# Substitutions in a minibinder against uracil-DNA glycosylase

The target is uracil-DNA glycosylase from Betaproteobacteria.

Target sequence: MSPRSFVRMLAAFPALPRVFNPWRDVDADNDIDDRAPAHRRAHLLAYLNERVDHARVLLIAEAAGWQGCHFSGLAMTSERILLGGCRDKGVDPADVIEARHIQRTSRPEERPSGANEPTATIVWQAIKRSGIDPRSVVLWNAFAFHPLKDRMLSNRRPTASECAAVRPVLEAFMQLFPDAQTVAIGQVAKTLLAQMDVAVKVCVRHPSQGGATQFREAIARLFDQTQRATRSSAR

Starting binder sequence: GLFDDVFALFLAFLGDEKLAREYLAMLKYADERFRGFAESIYEQAKTADPDEMRGYLRRIKLSYEAFVEMERNGLRDDDDDFR

Predicted structure:
């Protein structure tokens, strides 16, 4: 499995009701135009290509949401990060992917700097503050697509049957990074991963709902351990 | 069971028994391939209005057919999907 083949499979994956596939579907009301899915595919392809030979850690959350992956095409990464709106928080678009691959996907009229995902900013700040090479960390979701509650810009948890149906996506993703350490972000993500046949021993608290301090501390320890292992191997 | 319940919903949404059986046949094949596919569609269909669900059914069928075609042709590096 290559990054290109993975993105092709992801974009072609069969549709489910009330599930938005960022890599195929157009959000007619909120996307800049009908090329937005292609731009999201280009974002993900660049992201994976830059990490496939470098990744040491996979951080896996529950599911895509509208504030981040729906528009950016990247797990736990907002379009605001990609468009430079989080530089004041120490997160540069170049930390995510080379700038030449970044193309706007949302209409600027409502959110000129793109949608904001506060938990994504916390995750990226933790990566940047640790000093770890950002290309050694891969962010993903157990459920790759965006499940819709009652409208396009809404979120829900995927059902057990939905997770079963898309398990081949997670399986293919794991094949891209066979040597990386897998870490669940939040107990819900760990439970979904187990239901999808990915047993994860390390789970860090999700940064939402009062968890940001515990998340930052756990991630700092994890990245410090990863950096020490990398420096030892390079010598 | 599940497929009887699904058929009843498809018939109600489509108003055409032949078309409902065609979608059901596709769904049975898709569910063998992607365990959970039929149940996930049924779960959402129970709360969908008919026009919404007819739209989903068409997208599901087209996307499944496209996926089968992609697999039959293999995954190729020279695809222009990323432009």
């Amino acid at each position: 499995m290559s990054p290109r083949s993975f993105v092709r499979m992801l974009a072609a994956f069969p549709a489910l009701p009330r599930v938005f596939n960022p890599w195929r579907d157009v959000d007619a009301d909120n996307d800049i135009d009908d090329r937005a899915p292609a731009h999201r595919r280009a974002h993900l392809l660049a992201y994976l290509n830059e990490r496939v030979d470098h990744a040491r850690v996979l951080l896996i959350a529950e599911a895509a949401g509208w504030q981040g992956c729906h528009f950016s095409g990247l797990a736990m990464t907002s379009e605001r990060i990609l468009l430079g709106g989080c530089r004041d928080k120490g997160v540069d678009p170049a930390d995510v992917i080379e700038a030449r691959h970044i193309q706007r996907t949302s209409r600027p009229e409502e959110r000129p700097s793109g949608a904001n995902e506060p938990t994504a900013t916390i995750v990226w700040q933790a990566i940047k503050r640790s000093g770890i090479d950002p290309r050694s960390v891969v962010l993903w979701n157990a459920f790759a697509f965006h499940p819709l509650k009652d409208r396009m810009l809404s979120n829900r948890r995927p059902t057990a049957s939905e997770c079963a149906a898309v398990r081949p996506v997670l399986e293919a993703f794991m094949q891209l990074f066979p040597d990386a350490q897998t870490v669940a972000i939040g107990q819900v993500a760990k439970t979904l991963l187990a239901q999808m046949d990915v047993a994860v021993k390390v789970c860090v608290r999700h940064p939402s709902q009062g968890g940001a301090t515990q998340f930052r501390e756990a991630i700092a320890r994890l990245f410090d351990q990863t950096q020490r292992a990398t420096r030892s191997s390079a010598r | 069971g599940l497929f009887d319940d699904v058929f009843a919903l498809f018939l109600a949404f489509l108003g055409d028994e032949k078309l409902a059986r065609e979608y059901l046949a596709m769904l049975k094949y898709a569910d063998e391939r992607f365990r959970g596919f039929a149940e996930s569609i049924y779960e959402q269909a129970k709360t969908a209005d008919p026009d919404e669900m007819r739209g989903y059914l068409r997208r599901i069928k087209l996307s499944y057919e496209a996926f089968v075609e992609m697999e039959r042709n293999g995954l190729r590096d020279d695809d222009d999907d990323f432009r």

Every structure and binding outcome described here is a computational prediction, not a measurement.

## 1. E52D+D81I

E52D+D81I is predicted to impair binding severely relative to the starting sequence, which remains the working design. Binder E52, in helix 4, forms a salt bridge with target R18, while D81, in the tail, pairs with target R8 and hydrogen-bonds through its backbone to target R41. Aspartate shortens one acidic side chain and isoleucine removes the other. The mutant cannot be placed reliably, and either substitution could be responsible.

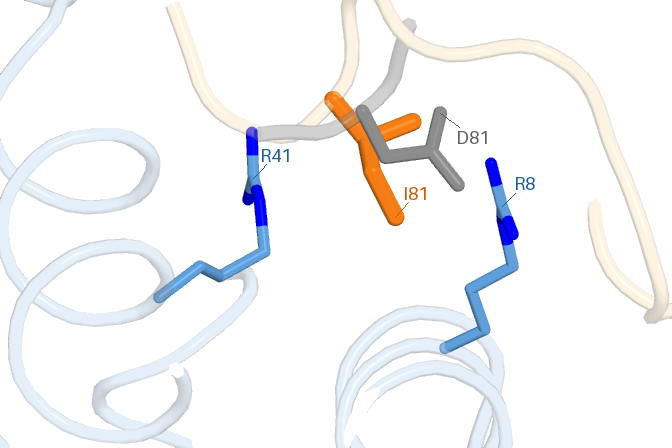
D81I beside target R8 and R41, with the old side chain in gray, the new one in orange and target residues in blue. The close-ups each come from a single predicted structure, whose polar contacts are dashed; the text counts only contacts that most of the models share.

## 2. R35L+Q44Y

Predicted affinity falls sharply with R35L+Q44Y. Binder loop residue R35 makes a backbone-to-backbone hydrogen bond with target A165, and Q44, in helix 3, lies against target P17 and hydrogen-bonds to R18. Tyrosine may be too bulky to replace that amide, but the mutant's binding mode is uncertain and the two effects cannot be separated.

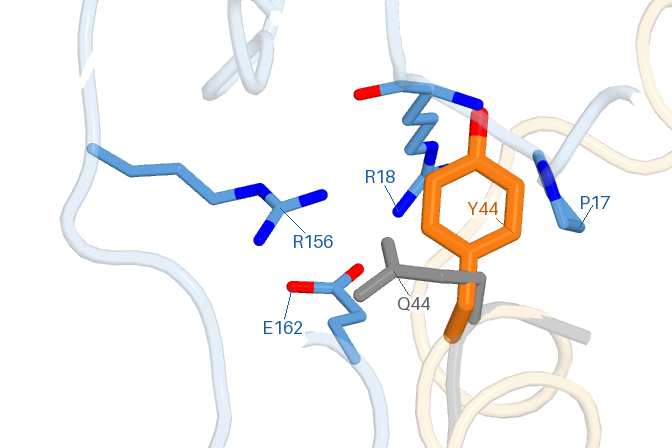
Q44Y near target P17, R18, R156 and E162, with the mutant overlaid on the working design's pose.

## 3. E22P

The E22P mutant is predicted to bind far more weakly. Binder E22 has no persistent contact with the target, but it lies in helix 2, where proline removes a backbone hydrogen-bond donor. A disturbed fold could explain why no dependable complex emerges.

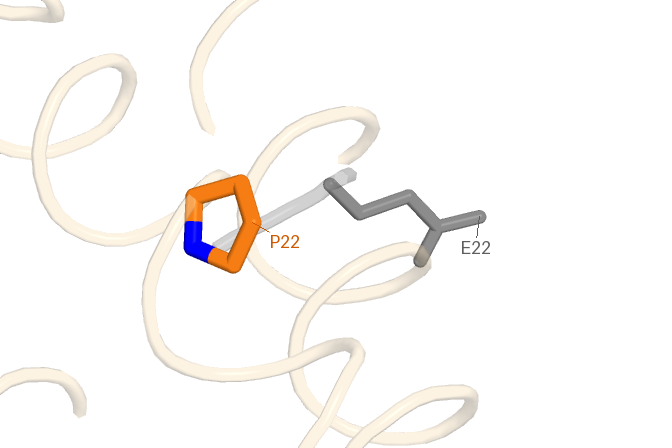
E22P overlaid on the working design's pose, with no target residue near enough to be drawn.

## 4. D77N

D77N is computed to be strongly unfavorable. Binder D77, in the acidic tail, only grazes target R4, and the mutant has no well-defined placement. Neutralizing the aspartate might weaken attraction to nearby target arginines, although so marginal a contact does not explain so large an effect.

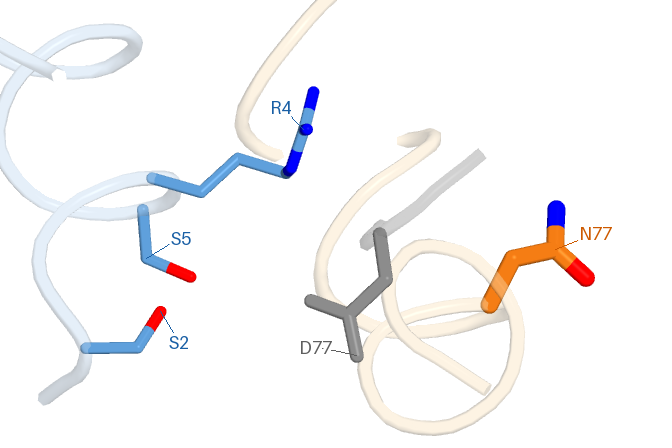
D77N near target S2, R4 and S5, superimposed on the working design's pose.

## 5. D79Q

With D79Q, the modelled interface deteriorates markedly. The original tail aspartate makes only glancing contact with target R4, whereas the glutamine forms backbone hydrogen bonds with target R4 and R8. Elsewhere, binder E43 loses its hydrogen bonds to target T159 and S161. Those losses, together with the reduced negative charge, may outweigh the new bonds.

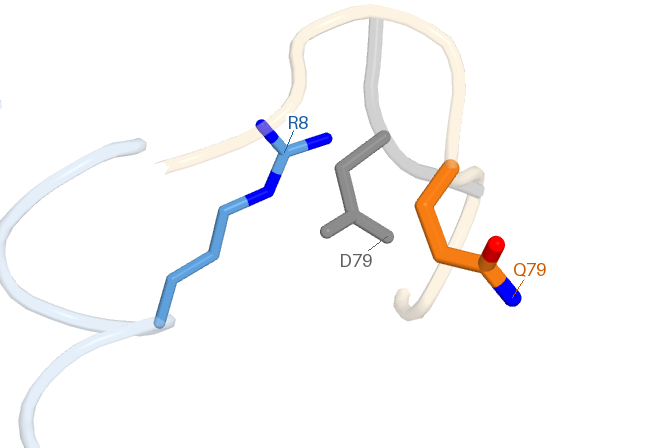
D79Q beside target R8.

## 6. E39R+E43A

E39R+E43A is predicted to impair binding greatly. In binder helix 3, E39 rests against target S161, and E43 hydrogen-bonds to target T159 and S161. Alanine cannot accept those side-chain bonds, and arginine reverses the neighboring charge. Either could disrupt this polar patch, and the prediction settles on no reliable arrangement.

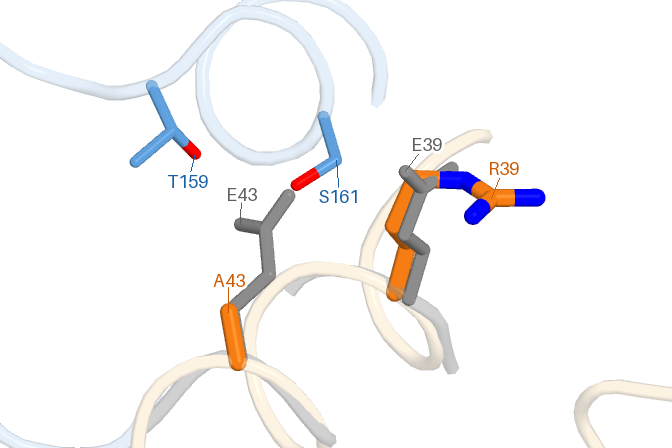
E39R+E43A near target T159 and S161, overlaid on the working design's pose.

## 7. E39N

Predicted affinity falls with E39N. Like the glutamate, the asparagine sits against target S161, and it adds a hydrogen bond to that residue. However, binder S40 loses its backbone hydrogen bond to the same serine. One bond is exchanged for another, so the contacts offer no clear reason for the decline.

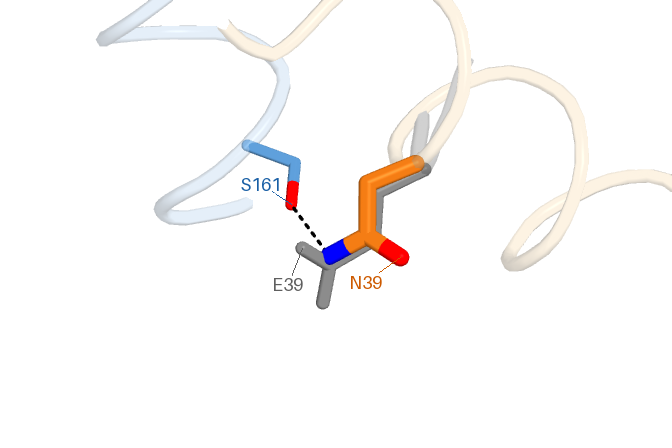
E39N beside target S161.

## 8. G36N+F67Y

For G36N+F67Y, the modelled interface deteriorates severely. Binder loop residue G36 skims target S161, A164 and A165, while F67, in helix 4, covers target A12, F13 and P14. Asparagine could crowd the loop, or the tyrosine hydroxyl could suit the nonpolar patch poorly. No trustworthy model of the complex distinguishes these possibilities.

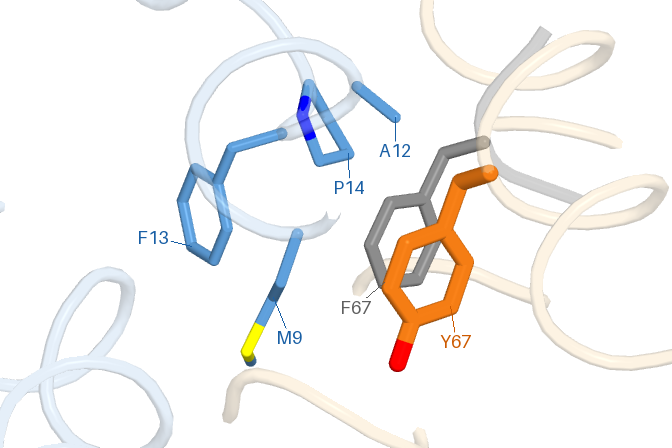
F67Y beside target M9, A12, F13 and P14.

## 9. Y56L

Y56L is computed to be highly unfavorable. Binder Y56, in helix 4, lies across target P17 and R18 and hydrogen-bonds to the R18 backbone. Leucine has neither the hydroxyl nor the flat aromatic face that pairs well with proline. The mutant's position on the target is unresolved, which suggests that hydrophobicity alone is insufficient here.

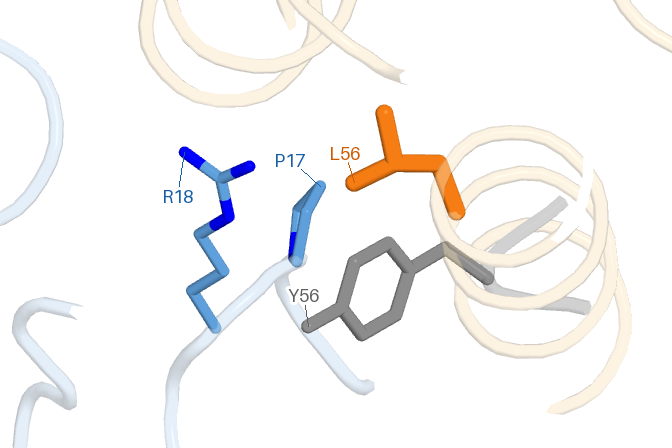
Y56L near target P17 and R18, superimposed on the working design's pose.

## 10. E52I

The E52I mutant is predicted to bind more weakly. The salt bridge from binder E52 to target R18 disappears, and isoleucine makes no lasting contact in its place. Binder T47 also loses its hydrogen bond to R18, suggesting that the glutamate helps hold this arginine where other binder residues can reach it.

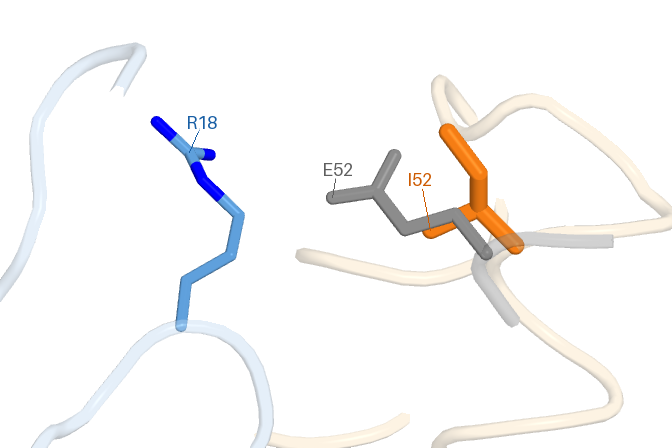
E52I beside target R18.

## 11. E39F+Q44N

Predicted affinity falls steeply with E39F+Q44N. Phenylalanine puts a large nonpolar ring at the binder position facing target S161. Asparagine retains the amide of binder Q44 but may be too short to reach target P17 and R18. The mutant lacks a reliable docking geometry, and neither substitution can be singled out.

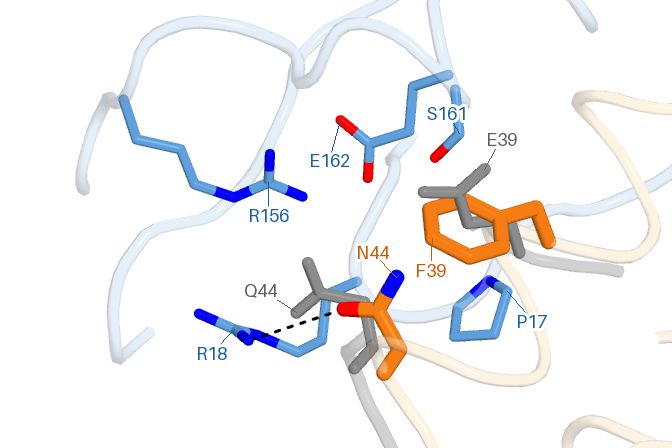
E39F+Q44N near target P17, R18, R156, S161 and E162.

## 12. F37Y+S40A

F37Y+S40A is predicted to improve binding greatly and becomes the working design. In binder helix 3, F37 contacts target P14, L16 and A165. Y37 keeps P14 and L16, exchanges A165 for A15, and hydrogen-bonds to the A15 backbone. Binder A40 preserves the serine's packing against target S161 and E162 and its backbone hydrogen bond to S161, so the serine hydroxyl appears dispensable.

Binder Q44 and Y56 each gain a hydrogen bond to target R18, while binder I60 loses contact with target A15 and P17, and Y64 with P14. A tyrosine hydroxyl that satisfies the target loop's backbone is a plausible source of the gain, but neither substitution is tested alone.

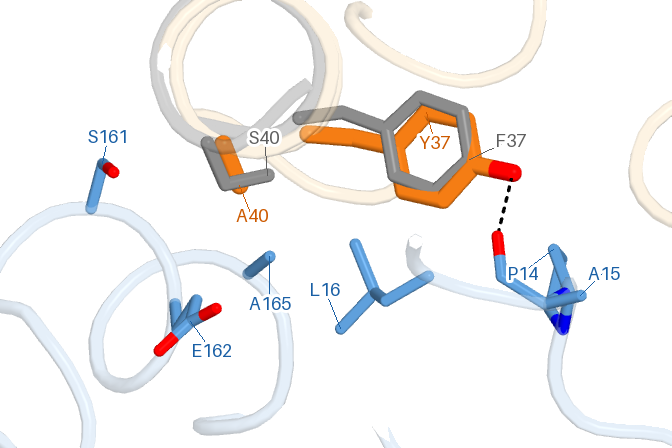
F37Y+S40A beside target P14, A15, L16, S161, E162 and A165.

## 13. R35Q+S63D

Against the new working design, R35Q+S63D is computed to be strongly unfavorable. Binder R35 bonds to target A165 through its backbone, which glutamine could in principle also do. Binder S63, in helix 4, fits against target P14 and A15 and hydrogen-bonds to the A15 backbone, a setting that may not tolerate a charged carboxylate. No convincing complex is obtained, and a contribution from R35Q cannot be excluded.

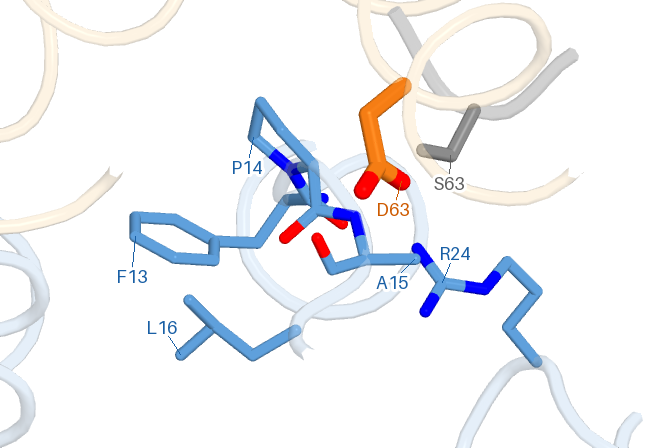
S63D near target F13, P14, A15, L16 and R24, overlaid on the working design's pose.

## 14. F67L

The F67L mutant is predicted to bind much more weakly. Binder F67 spans target A12 and P14, whereas leucine reaches only P14. Binder A30 gains contact with P14, but E43 loses its hydrogen bond to target T159, and Q44 loses its packing and backbone hydrogen bond with target R18. The smaller side chain may let the binder shift, loosening distant contacts.

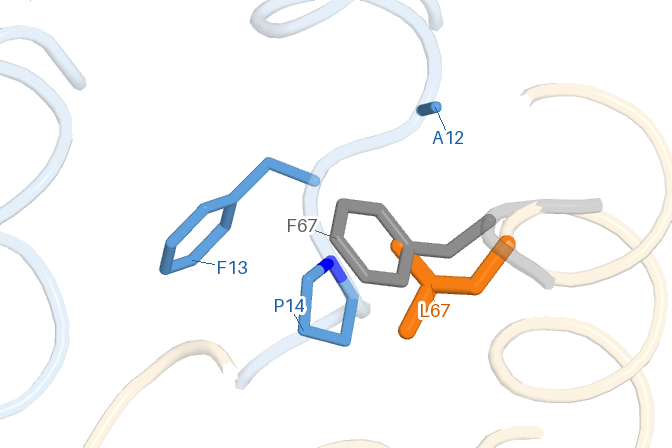
F67L beside target A12, F13 and P14.

## 15. I41V

With I41V, the modelled interface improves, and the substitution joins F37Y+S40A in the working design. Binder I41, in helix 3, touches target L16 and P17, while valine touches only P17. New contacts form between binder A30 and target P14 and between binder Y56 and target A15, and binder T47 adds a backbone hydrogen bond with target R18.

In exchange, binder A40 loses its backbone hydrogen bond to target S161, Y56 a hydrogen bond to R18, and F67 its contact with P14. Removing a methyl group may let the target loop settle more comfortably, although these mixed changes establish no single cause.

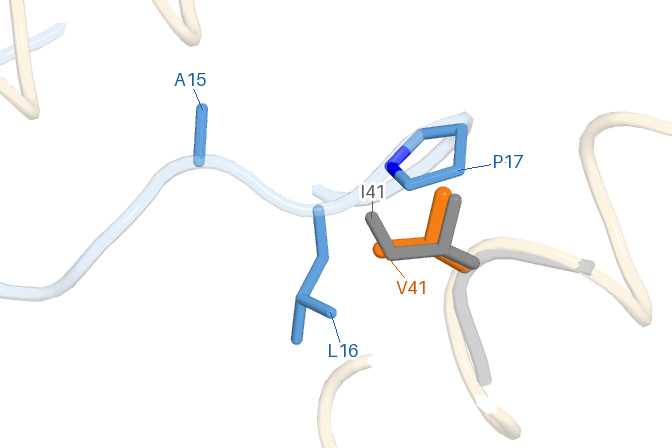
I41V beside target A15, L16 and P17.

## 16. D4E

D4E leaves predicted affinity essentially unchanged and is not carried forward. Neither aspartate nor glutamate at this position in binder helix 1 makes sustained contact with the target. Little effect is expected from lengthening such a side chain while preserving its charge.

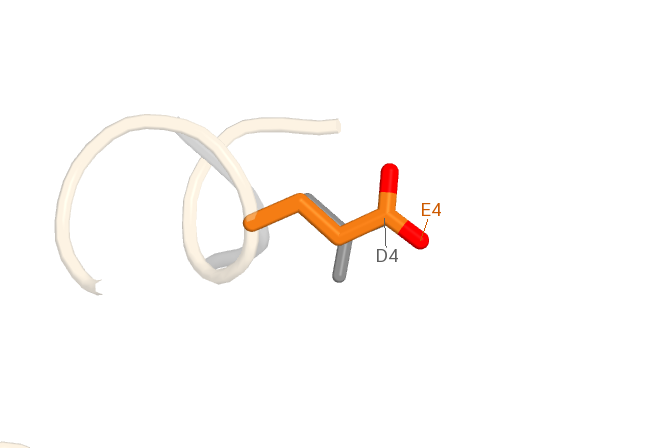
D4E, with no target residue close enough to be shown.

## 17. E52W

E52W is predicted to impair binding severely. Tryptophan rests against target R18 but cannot reproduce the glutamate's salt bridge. Binder Q44 loses its packing against R18, and both Q44 and T47 lose backbone hydrogen bonds with it. As with E52I, removing the carboxylate appears to unsettle the wider network around this arginine.

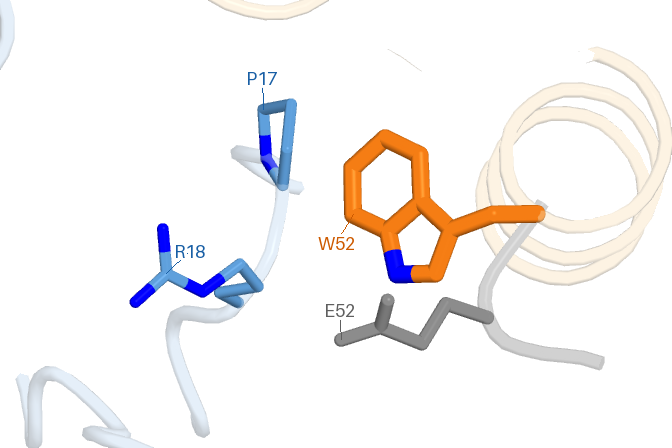
E52W beside target P17 and R18.

## 18. Y56V

Predicted affinity falls sharply with Y56V. In the working design, binder Y56 covers target A15, L16 and P17. Valine is much smaller and less suited to a helix, and the mutant cannot be positioned with confidence. Together with Y56L, this suggests that the target loop needs the broad surface of an aromatic ring.

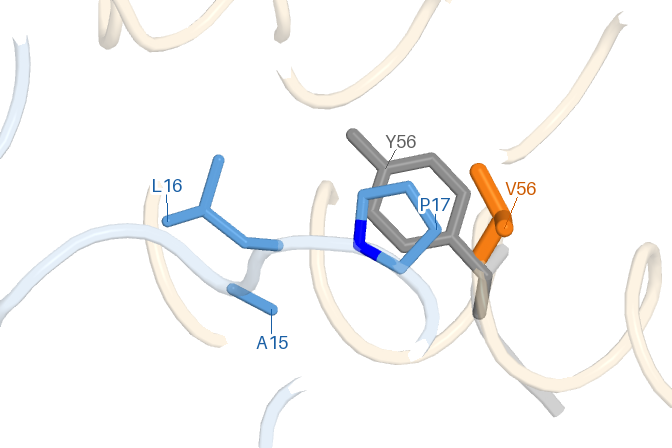
Y56V near target A15, L16 and P17, superimposed on the working design's pose.

## Final design and target preferences

The best design overall carries F37Y+S40A+I41V. It is predicted to bind far more tightly than the starting design, and its interface is modelled with confidence.

Final binder sequence: GLFDDVFALFLAFLGDEKLAREYLAMLKYADERFRGYAEAVYEQAKTADPDEMRGYLRRIKLSYEAFVEMERNGLRDDDDDFR

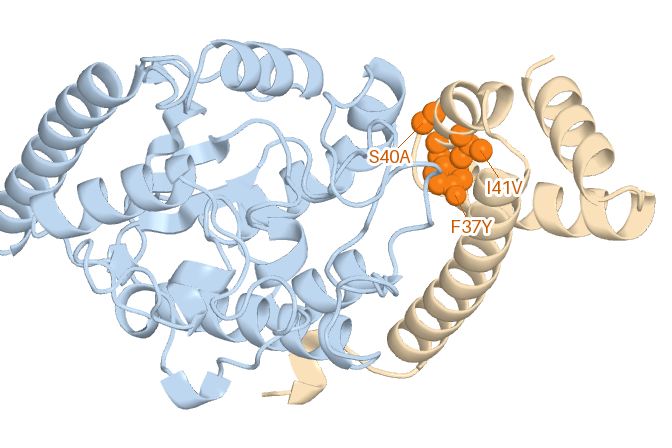
The whole final complex, with the target in pale blue, the binder in pale orange and side chains that differ from the start as orange spheres.

The predictions favor a binder that surrounds the target loop from F13 to R18 with aromatic rings and small side chains. Binder Y56 covers A15 to P17, and F67 meets the adjacent A12; aliphatic replacements at both positions are computed to be very unfavorable. Valine is preferred to isoleucine at binder position 41, against P17. Binder Y37, favored in combination with A40, and S63 both offer hydroxyls to the target A15 backbone. Binder F34, never varied, bridges target F13, P14, A165 and P168.

The polar sites appear to need matched partners. Target R18 is best served by a glutamate at binder position 52, supported by hydrogen bonds from Q44 and T47. Target T159 and S161 pair with binder E43, with E39 also bonding to S161 and the small A40 fitting against S161 and E162. The evidence for retaining Q44, E43 and S63 is less direct, since each is changed only in double mutants.

The predictions argue against nonpolar replacements for binder E52, loss of the rings at 56 and 67, asparagine at 39, proline within helix 2, and neutralizing tail residues D77 or D79. They also caution against judging a substitution by its own contacts, since a new local hydrogen bond can accompany losses elsewhere and a fall in predicted affinity.